Editing an antibody Fv against an Omnitrophota RNA-binding protein

The target is an RNA-binding protein from unclassified Candidatus Omnitrophota, or possibly one domain of it: MEEKPLKPIIESIFERLSNPEGQKKNKLLDYWPQVAGAQISKHTKARFTSHKQVTVWVDDSTLAFELSQRYKFGILKQLQNLFGEGEVKDVKFFVGELR

The starting Fv, numbered sequentially along each chain: VH: EVQLVQSGAEVKKPGESLKISCKGSGYSYKSQFVGWVRQMPGKGLEWMGIIHVRLNFKRYSPSFQGQVTISADKSITTAYLQWSSLKASDTAMYYCARDKFGGAFDYWGQGTLVTVSS VL: DIVMTQTPLSSPVTLGQPASISCRSSQSFGWGQVIVYLSWLQQRPGQPPRLLIYDASKRYSGVPDRFSGSGAGTDFTLKISRVEAEDVGVYYCMQTLPMPDTFGGGTKVEIK

In silico complex, binder last:
Amino acid sequence: MEEKPLKPIIESIFERLSNPEGQKKNKLLDYWPQVAGAQISKHTKARFTSHKQVTVWVDDSTLAFELSQRYKFGILKQLQNLFGEGEVKDVKFFVGELR
Amino acid sequence: EVQLVQSGAEVKKPGESLKISCKGSGYSYKSQFVGWVRQMPGKGLEWMGIIHVRLNFKRYSPSFQGQVTISADKSITTAYLQWSSLKASDTAMYYCARDKFGGAFDYWGQGTLVTVSS
Amino acid sequence: DIVMTQTPLSSPVTLGQPASISCRSSQSFGWGQVIVYLSWLQQRPGQPPRLLIYDASKRYSGVPDRFSGSGAGTDFTLKISRVEAEDVGVYYCMQTLPMPDTFGGGTKVEIK
């Protein structure tokens, strides 16, 4: 599995985004494989579904439950580090088709 | 102080059943995952599975699926590991450990030595 | 399942000298590059395991600063800057995302 670097390519994309809410949403969509890692990103998609909530759809019910119950705290802290402590207040996991 | 206290050593014969326990004490945690780890004599550590004591969510290592039962009683903050029919190859030290938020086993029980011999 | 391979199997070290233990995974794991889900445990003779390092590099409370962890991707290292007599034991790396959790085979540190 190859991981993509987080260097100037990512920074360039952020600079081209047109507005604060669009930038925030595009940032999450564009960088989801780097955020979730190669193994998890194959089975998940994430979006902001409210002003400060990230929702993750997971194509496997066991994985969805594991992420929600065991790993939620760590994932929330990572999202807060990426977007700002006050910009992400919760993360939720649901079983569903990837969007 | 947070402690995990395991039930005492057991000497058993093949075919007998056994249920050992791991009781948590100290202040409550929102996350109550307890893992079970086997260490056969002179060998390394093997993850057997994990349980959320309050929610009864559990997951087994494939090597142990169907070989043991992991369960819990949330009213006394106790996790259990049980066999319906012990084998000589089940002779080992068994540890329980608390999982701190999905990333680290920070408290370990003292271990329960199970000896199975004819 | 993620296979964790430790080297060396045994590390005899002169008292006061450094020790270095390697842990390699069969593939990348964890949640991105920020939360690695890699721990290091110490098991002294006759005792249960004890947490030393979590999240690849963070020392657990009460662990002396001579212990340090590093690494990313598939390659991780535990270092003991100056080995003391109480550091004798077996050291294990462990990954905890994805399940099943898996341990390395262990590295025995002993004083020569």

Every structure and binding outcome here was computed rather than measured.

Mutant 1. Given light-chain D101N, the mutant was expected to bind less well than the starting design, which remained the incumbent. In CDR-L3, D101 had formed a salt bridge with target R70. Asparagine has nearly the same shape but no charge, so losing that pairing was the likely cost, although the mutant could not be placed reliably on the target.

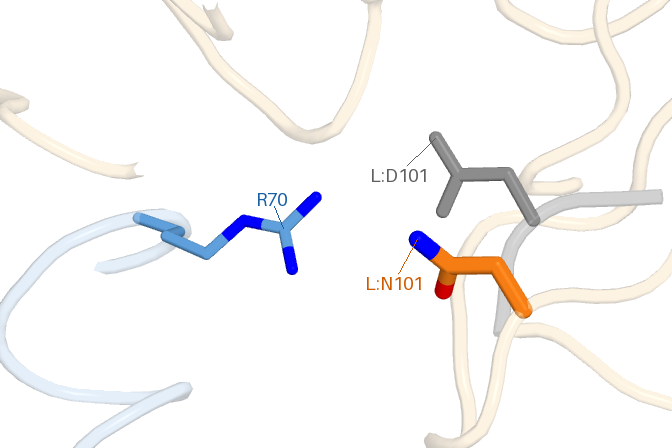
Light-chain D101N beside target R70, with the old side chain gray, the new one orange and the target blue. Throughout, dashed lines are the polar contacts of just the one model drawn; the text counts only contacts that most of the models share.

Mutant 2. I'd call heavy-chain F33Y a predicted loss for binding, and it was dropped. This CDR-H1 phenylalanine had rested against target Q69 and R70. The added hydroxyl may have crowded that spot or been buried without a partner, but there was no dependable structure to check.

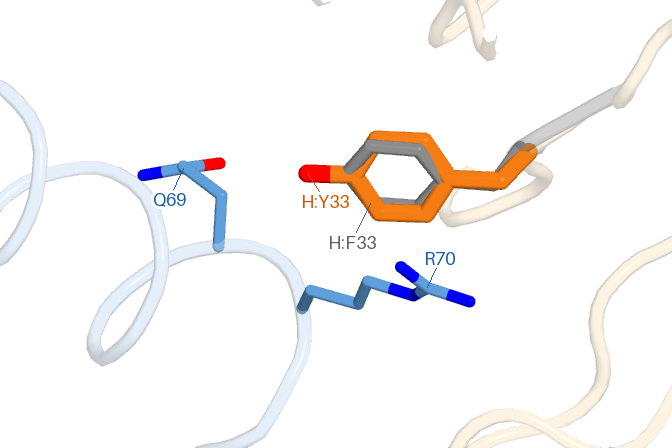
Heavy-chain F33Y laid onto the earlier pose, near target Q69 and R70.

Mutant 3. With heavy-chain F57A and light-chain W31F, the Fv was predicted to bind about as tightly as before, so the incumbent stayed. In CDR-H2, alanine still touched target F65, which gained contacts from heavy-chain R59 and light-chain M99. In CDR-L1, phenylalanine kept tryptophan's packing against target W32, A36, I40 and I75, but lost L67 and the hydrogen bond to the V35 backbone. Both edits may have been harmless, or their effects may have cancelled.

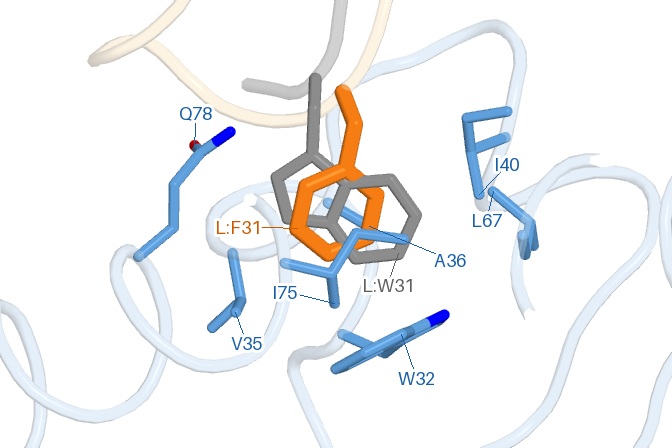
Light-chain W31F among target W32, V35, A36, I40, L67, I75 and Q78.

Mutant 4. Given heavy-chain L55I and D99I, binding was expected to fall short of the incumbent's, and neither was kept. L55 in CDR-H2 had only grazed target Q69, whereas D99 in CDR-H3 had made another salt bridge to target R70. Removing the acid seemed the likelier cause, but the edits were not separated and their new contacts were uncertain.

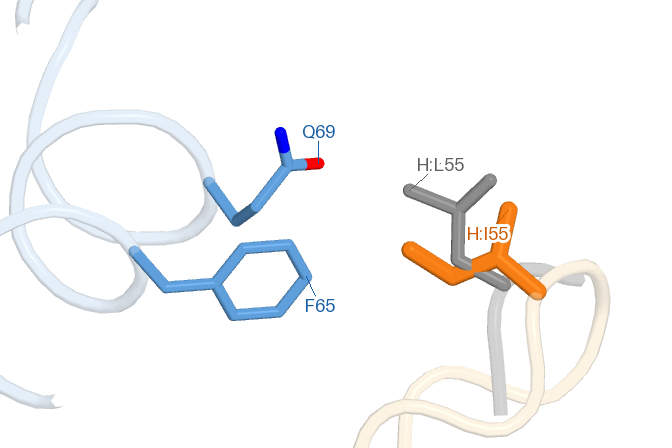
Heavy-chain L55I overlaid on the earlier pose, near target F65 and Q69.

Mutant 5. I'd call heavy-chain F105M with light-chain W31A a losing pair for predicted binding. F105 in CDR-H3 had scarcely reached target R70, while light-chain W31 had covered a broad hydrophobic patch and hydrogen-bonded to target V35 and Q78. No trustworthy pose emerged. Alanine probably left that patch unfilled, though the methionine may have contributed, and both edits were discarded.

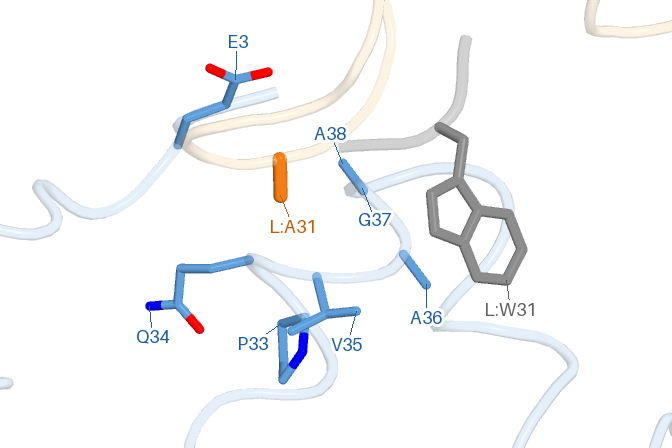
Light-chain W31A laid onto the earlier pose, near target E3 and P33 through A38.

Mutant 6. With light-chain W31R, the modelled Fv appeared to bind less tightly, and the incumbent stood. Arginine is large and can donate hydrogen bonds, but its charged tip presumably suited target I40, L67 and I75 poorly compared with an indole ring. Where it would settle was unresolved.

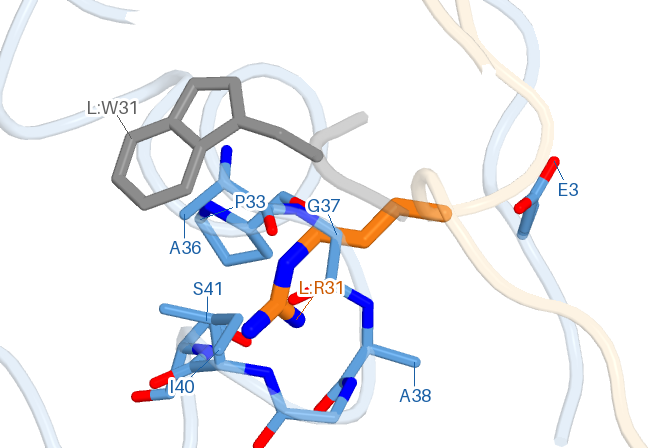
Light-chain W31R overlaid on the earlier pose, near target E3, P33 and A36 through S41.

Mutant 7. Given light-chain G32D, the mutant was expected to trail the incumbent in binding and was set aside. The backbone of this CDR-L1 glycine had hydrogen-bonded to the backbone of target A36. Such a close approach may leave little room for a side chain, or need glycine's conformational freedom. The mutant's pose was too uncertain to tell.

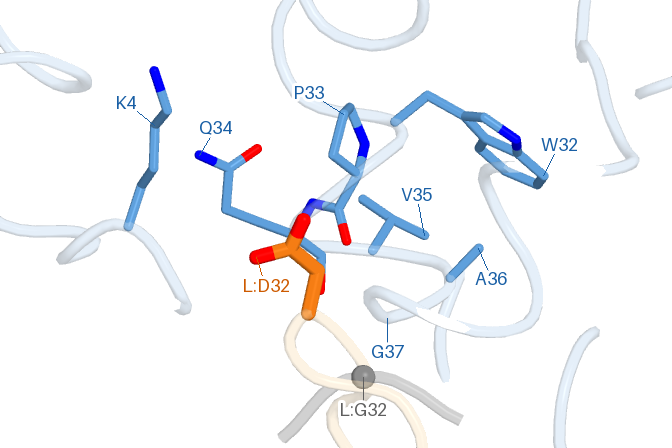
Light-chain G32D laid onto the earlier pose, near target K4 and W32 through G37.

Mutant 8. I'd call light-chain G30A a setback for computed binding, and glycine stayed. This CDR-L1 residue had only brushed target A36 and I40, and the mutant had no reliable placement, so contacts did not explain the result. The extra methyl group might have disturbed the loop that presents light-chain W31.

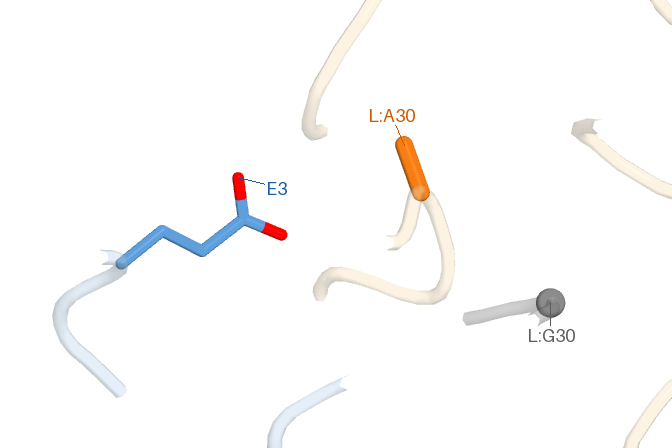
Light-chain G30A overlaid on the earlier pose, with target E3.

Mutant 9. With heavy-chain F57D, the Fv was predicted to bind more tightly and became the incumbent. Aspartate still lay against target F65, and heavy-chain R59 and light-chain M99 joined it there, as they had in mutant 3. A smaller residue may have let these neighbours close in around the target's ring. Whether the negative charge also helped was unclear, since alanine was never tried alone.

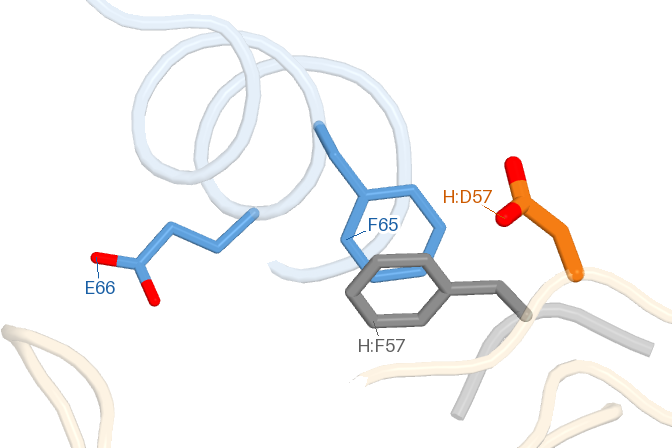
Heavy-chain F57D beside target F65 and E66.

Mutant 10. Given light-chain P98E, binding was expected to fall far short of the new incumbent's, and the edit was rejected. The CDR-L3 proline had made only glancing contact with target E66. Glutamate could have repelled that acid while also loosening a loop that proline had stiffened, though no firm pose supported either idea.

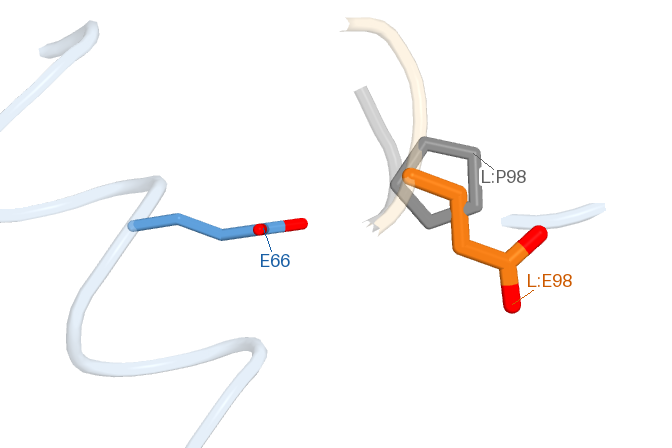
Light-chain P98E laid onto the earlier pose, beside target E66.

Mutant 11. I'd call heavy-chain R59M with light-chain V34S a large predicted loss, and neither went forward. R59 in CDR-H2 had leaned on target T62 and F65, while V34 in CDR-L1 had lightly touched target Q78. Arginine's fuller contact made its replacement the stronger suspect, but the paired edits and an unsettled pose left the question open.

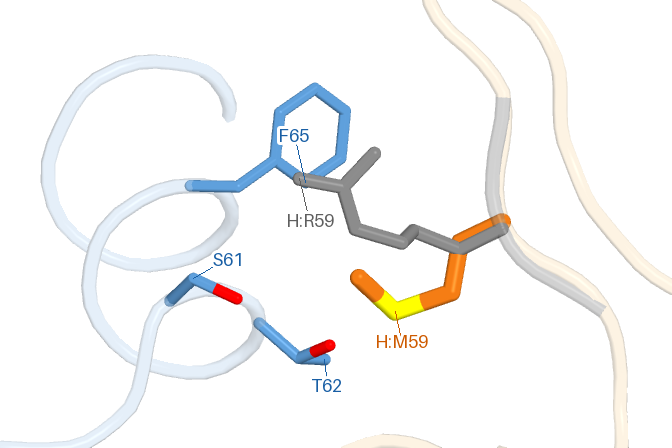
Heavy-chain R59M overlaid on the earlier pose, near target S61, T62 and F65.

Mutant 12. With heavy-chain F101K, the modelled Fv appeared to bind more tightly, and the edit joined heavy-chain F57D in the incumbent. This CDR-H3 phenylalanine had met target F73 in the starting design but by now had no consistent partner, and lysine found none either. Direct contacts therefore did not account for the gain.

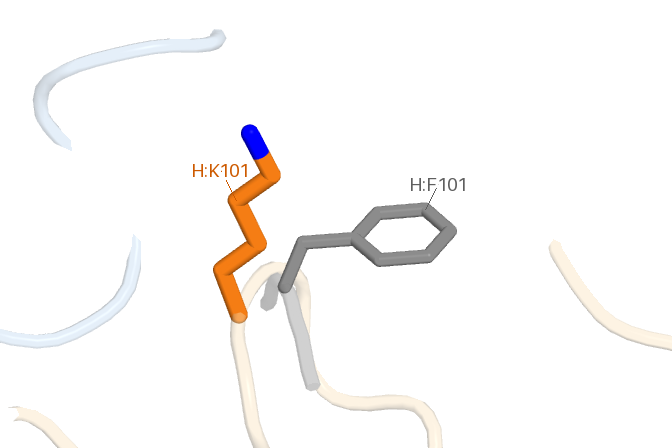
Heavy-chain F101K, with no target residue close enough to draw.

Mutant 13. Given light-chain W31I, the mutant was expected to bind far more weakly than the incumbent, so tryptophan stayed. It had nestled among target W32, V35, A36, I40, L67 and I75, with hydrogen bonds to Q78 and the V35 backbone. Isoleucine's contacts could not be established, but hydrophobicity alone seemed insufficient. A broad aromatic ring probably mattered, consistent with the losses for alanine and arginine and the tie for the phenylalanine-containing mutant.

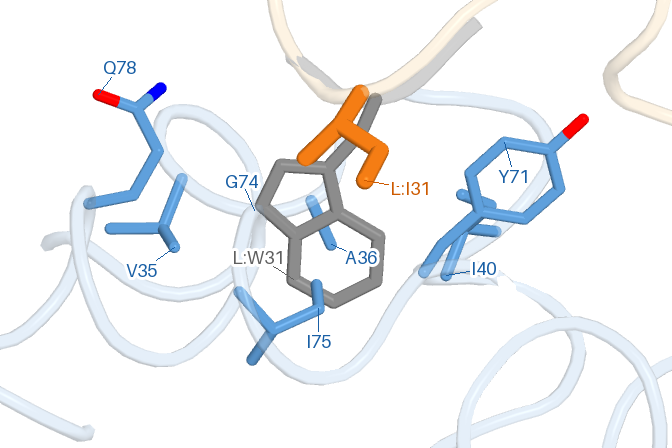
Light-chain W31I with target V35, A36, I40, Y71, G74, I75 and Q78.

Mutant 14. I'd call light-chain S28Q with Y37V a winner for predicted binding, and both CDR-L1 edits entered the incumbent. Glutamine, like serine, only skimmed target Q39, and valine kept tyrosine's contact with target Y71. Nearby, light-chain V34 and I35 gained packing against target Q78 and I75, respectively. The smaller side chain at position 37 may have let the loop settle closer, but neither edit could be credited alone.

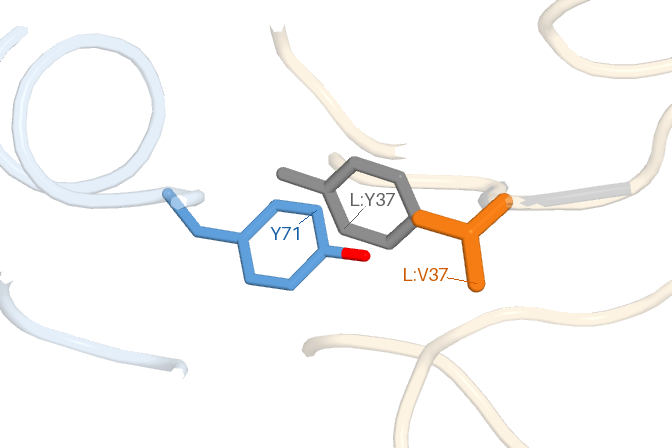
Light-chain Y37V beside target Y71, with the old binder laid onto the new pose.

Mutant 15. With light-chain G32N, the Fv was computed to bind less tightly, and the incumbent held. Asparagine preserved the backbone hydrogen bond to target A36, added hydrogen bonds to the backbones of Q34 and V35, and touched V35 as well. Those extra contacts did not explain a loss. As with aspartate, a side chain here may have strained a loop shape that glycine adopts easily.

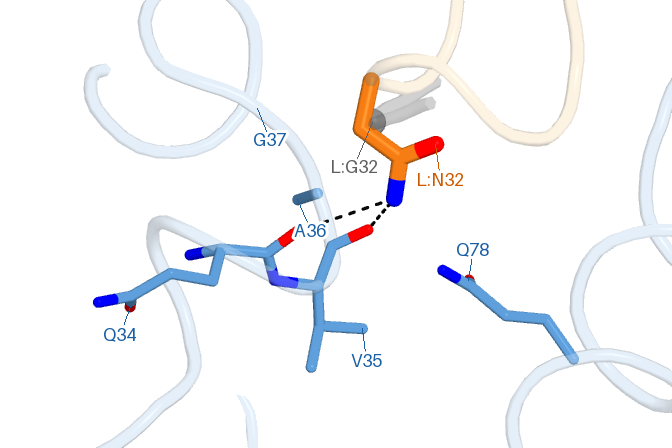
Light-chain G32N near target Q34 through G37 and Q78.

The best design overall was mutant 14, carrying heavy-chain F57D and F101K with light-chain S28Q and Y37V. It was predicted to bind far better than the start, and its interface was modelled with moderate confidence.

Its sequence: VH: EVQLVQSGAEVKKPGESLKISCKGSGYSYKSQFVGWVRQMPGKGLEWMGIIHVRLNDKRYSPSFQGQVTISADKSITTAYLQWSSLKASDTAMYYCARDKKGGAFDYWGQGTLVTVSS VL: DIVMTQTPLSSPVTLGQPASISCRSSQQFGWGQVIVVLSWLQQRPGQPPRLLIYDASKRYSGVPDRFSGSGAGTDFTLKISRVEAEDVGVYYCMQTLPMPDTFGGGTKVEIK

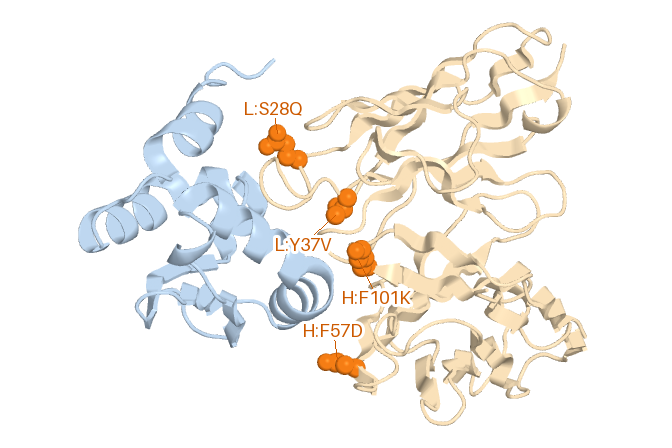
The final complex, with the target pale blue, the binder pale orange and side chains that differ from the start as orange spheres.

The predictions favored a binder built around two anchors. One was a large aromatic at light-chain 31, with tryptophan covering the target patch around W32, A36, I40, L67 and I75, flanked by glycines at light-chain 30 and 32. The other was acidic pairing with target R70, through light-chain D101 and probably heavy-chain D99, with phenylalanine preferred over tyrosine alongside at heavy-chain 33.

Around target F65, they favored aspartate over phenylalanine at heavy-chain 57, with heavy-chain R59 and light-chain M99 packed close. Light-chain I35, V37 and L97 supplied aliphatic contacts to target Y71, although V37 was favored only in combination with light-chain Q28. Lysine was preferred at heavy-chain 101 without an evident partner. The predictions argued against non-aromatic replacements for light-chain W31, side chains on its flanking glycines, neutralizing the acids facing target R70, and glutamate in place of light-chain P98 near target E66.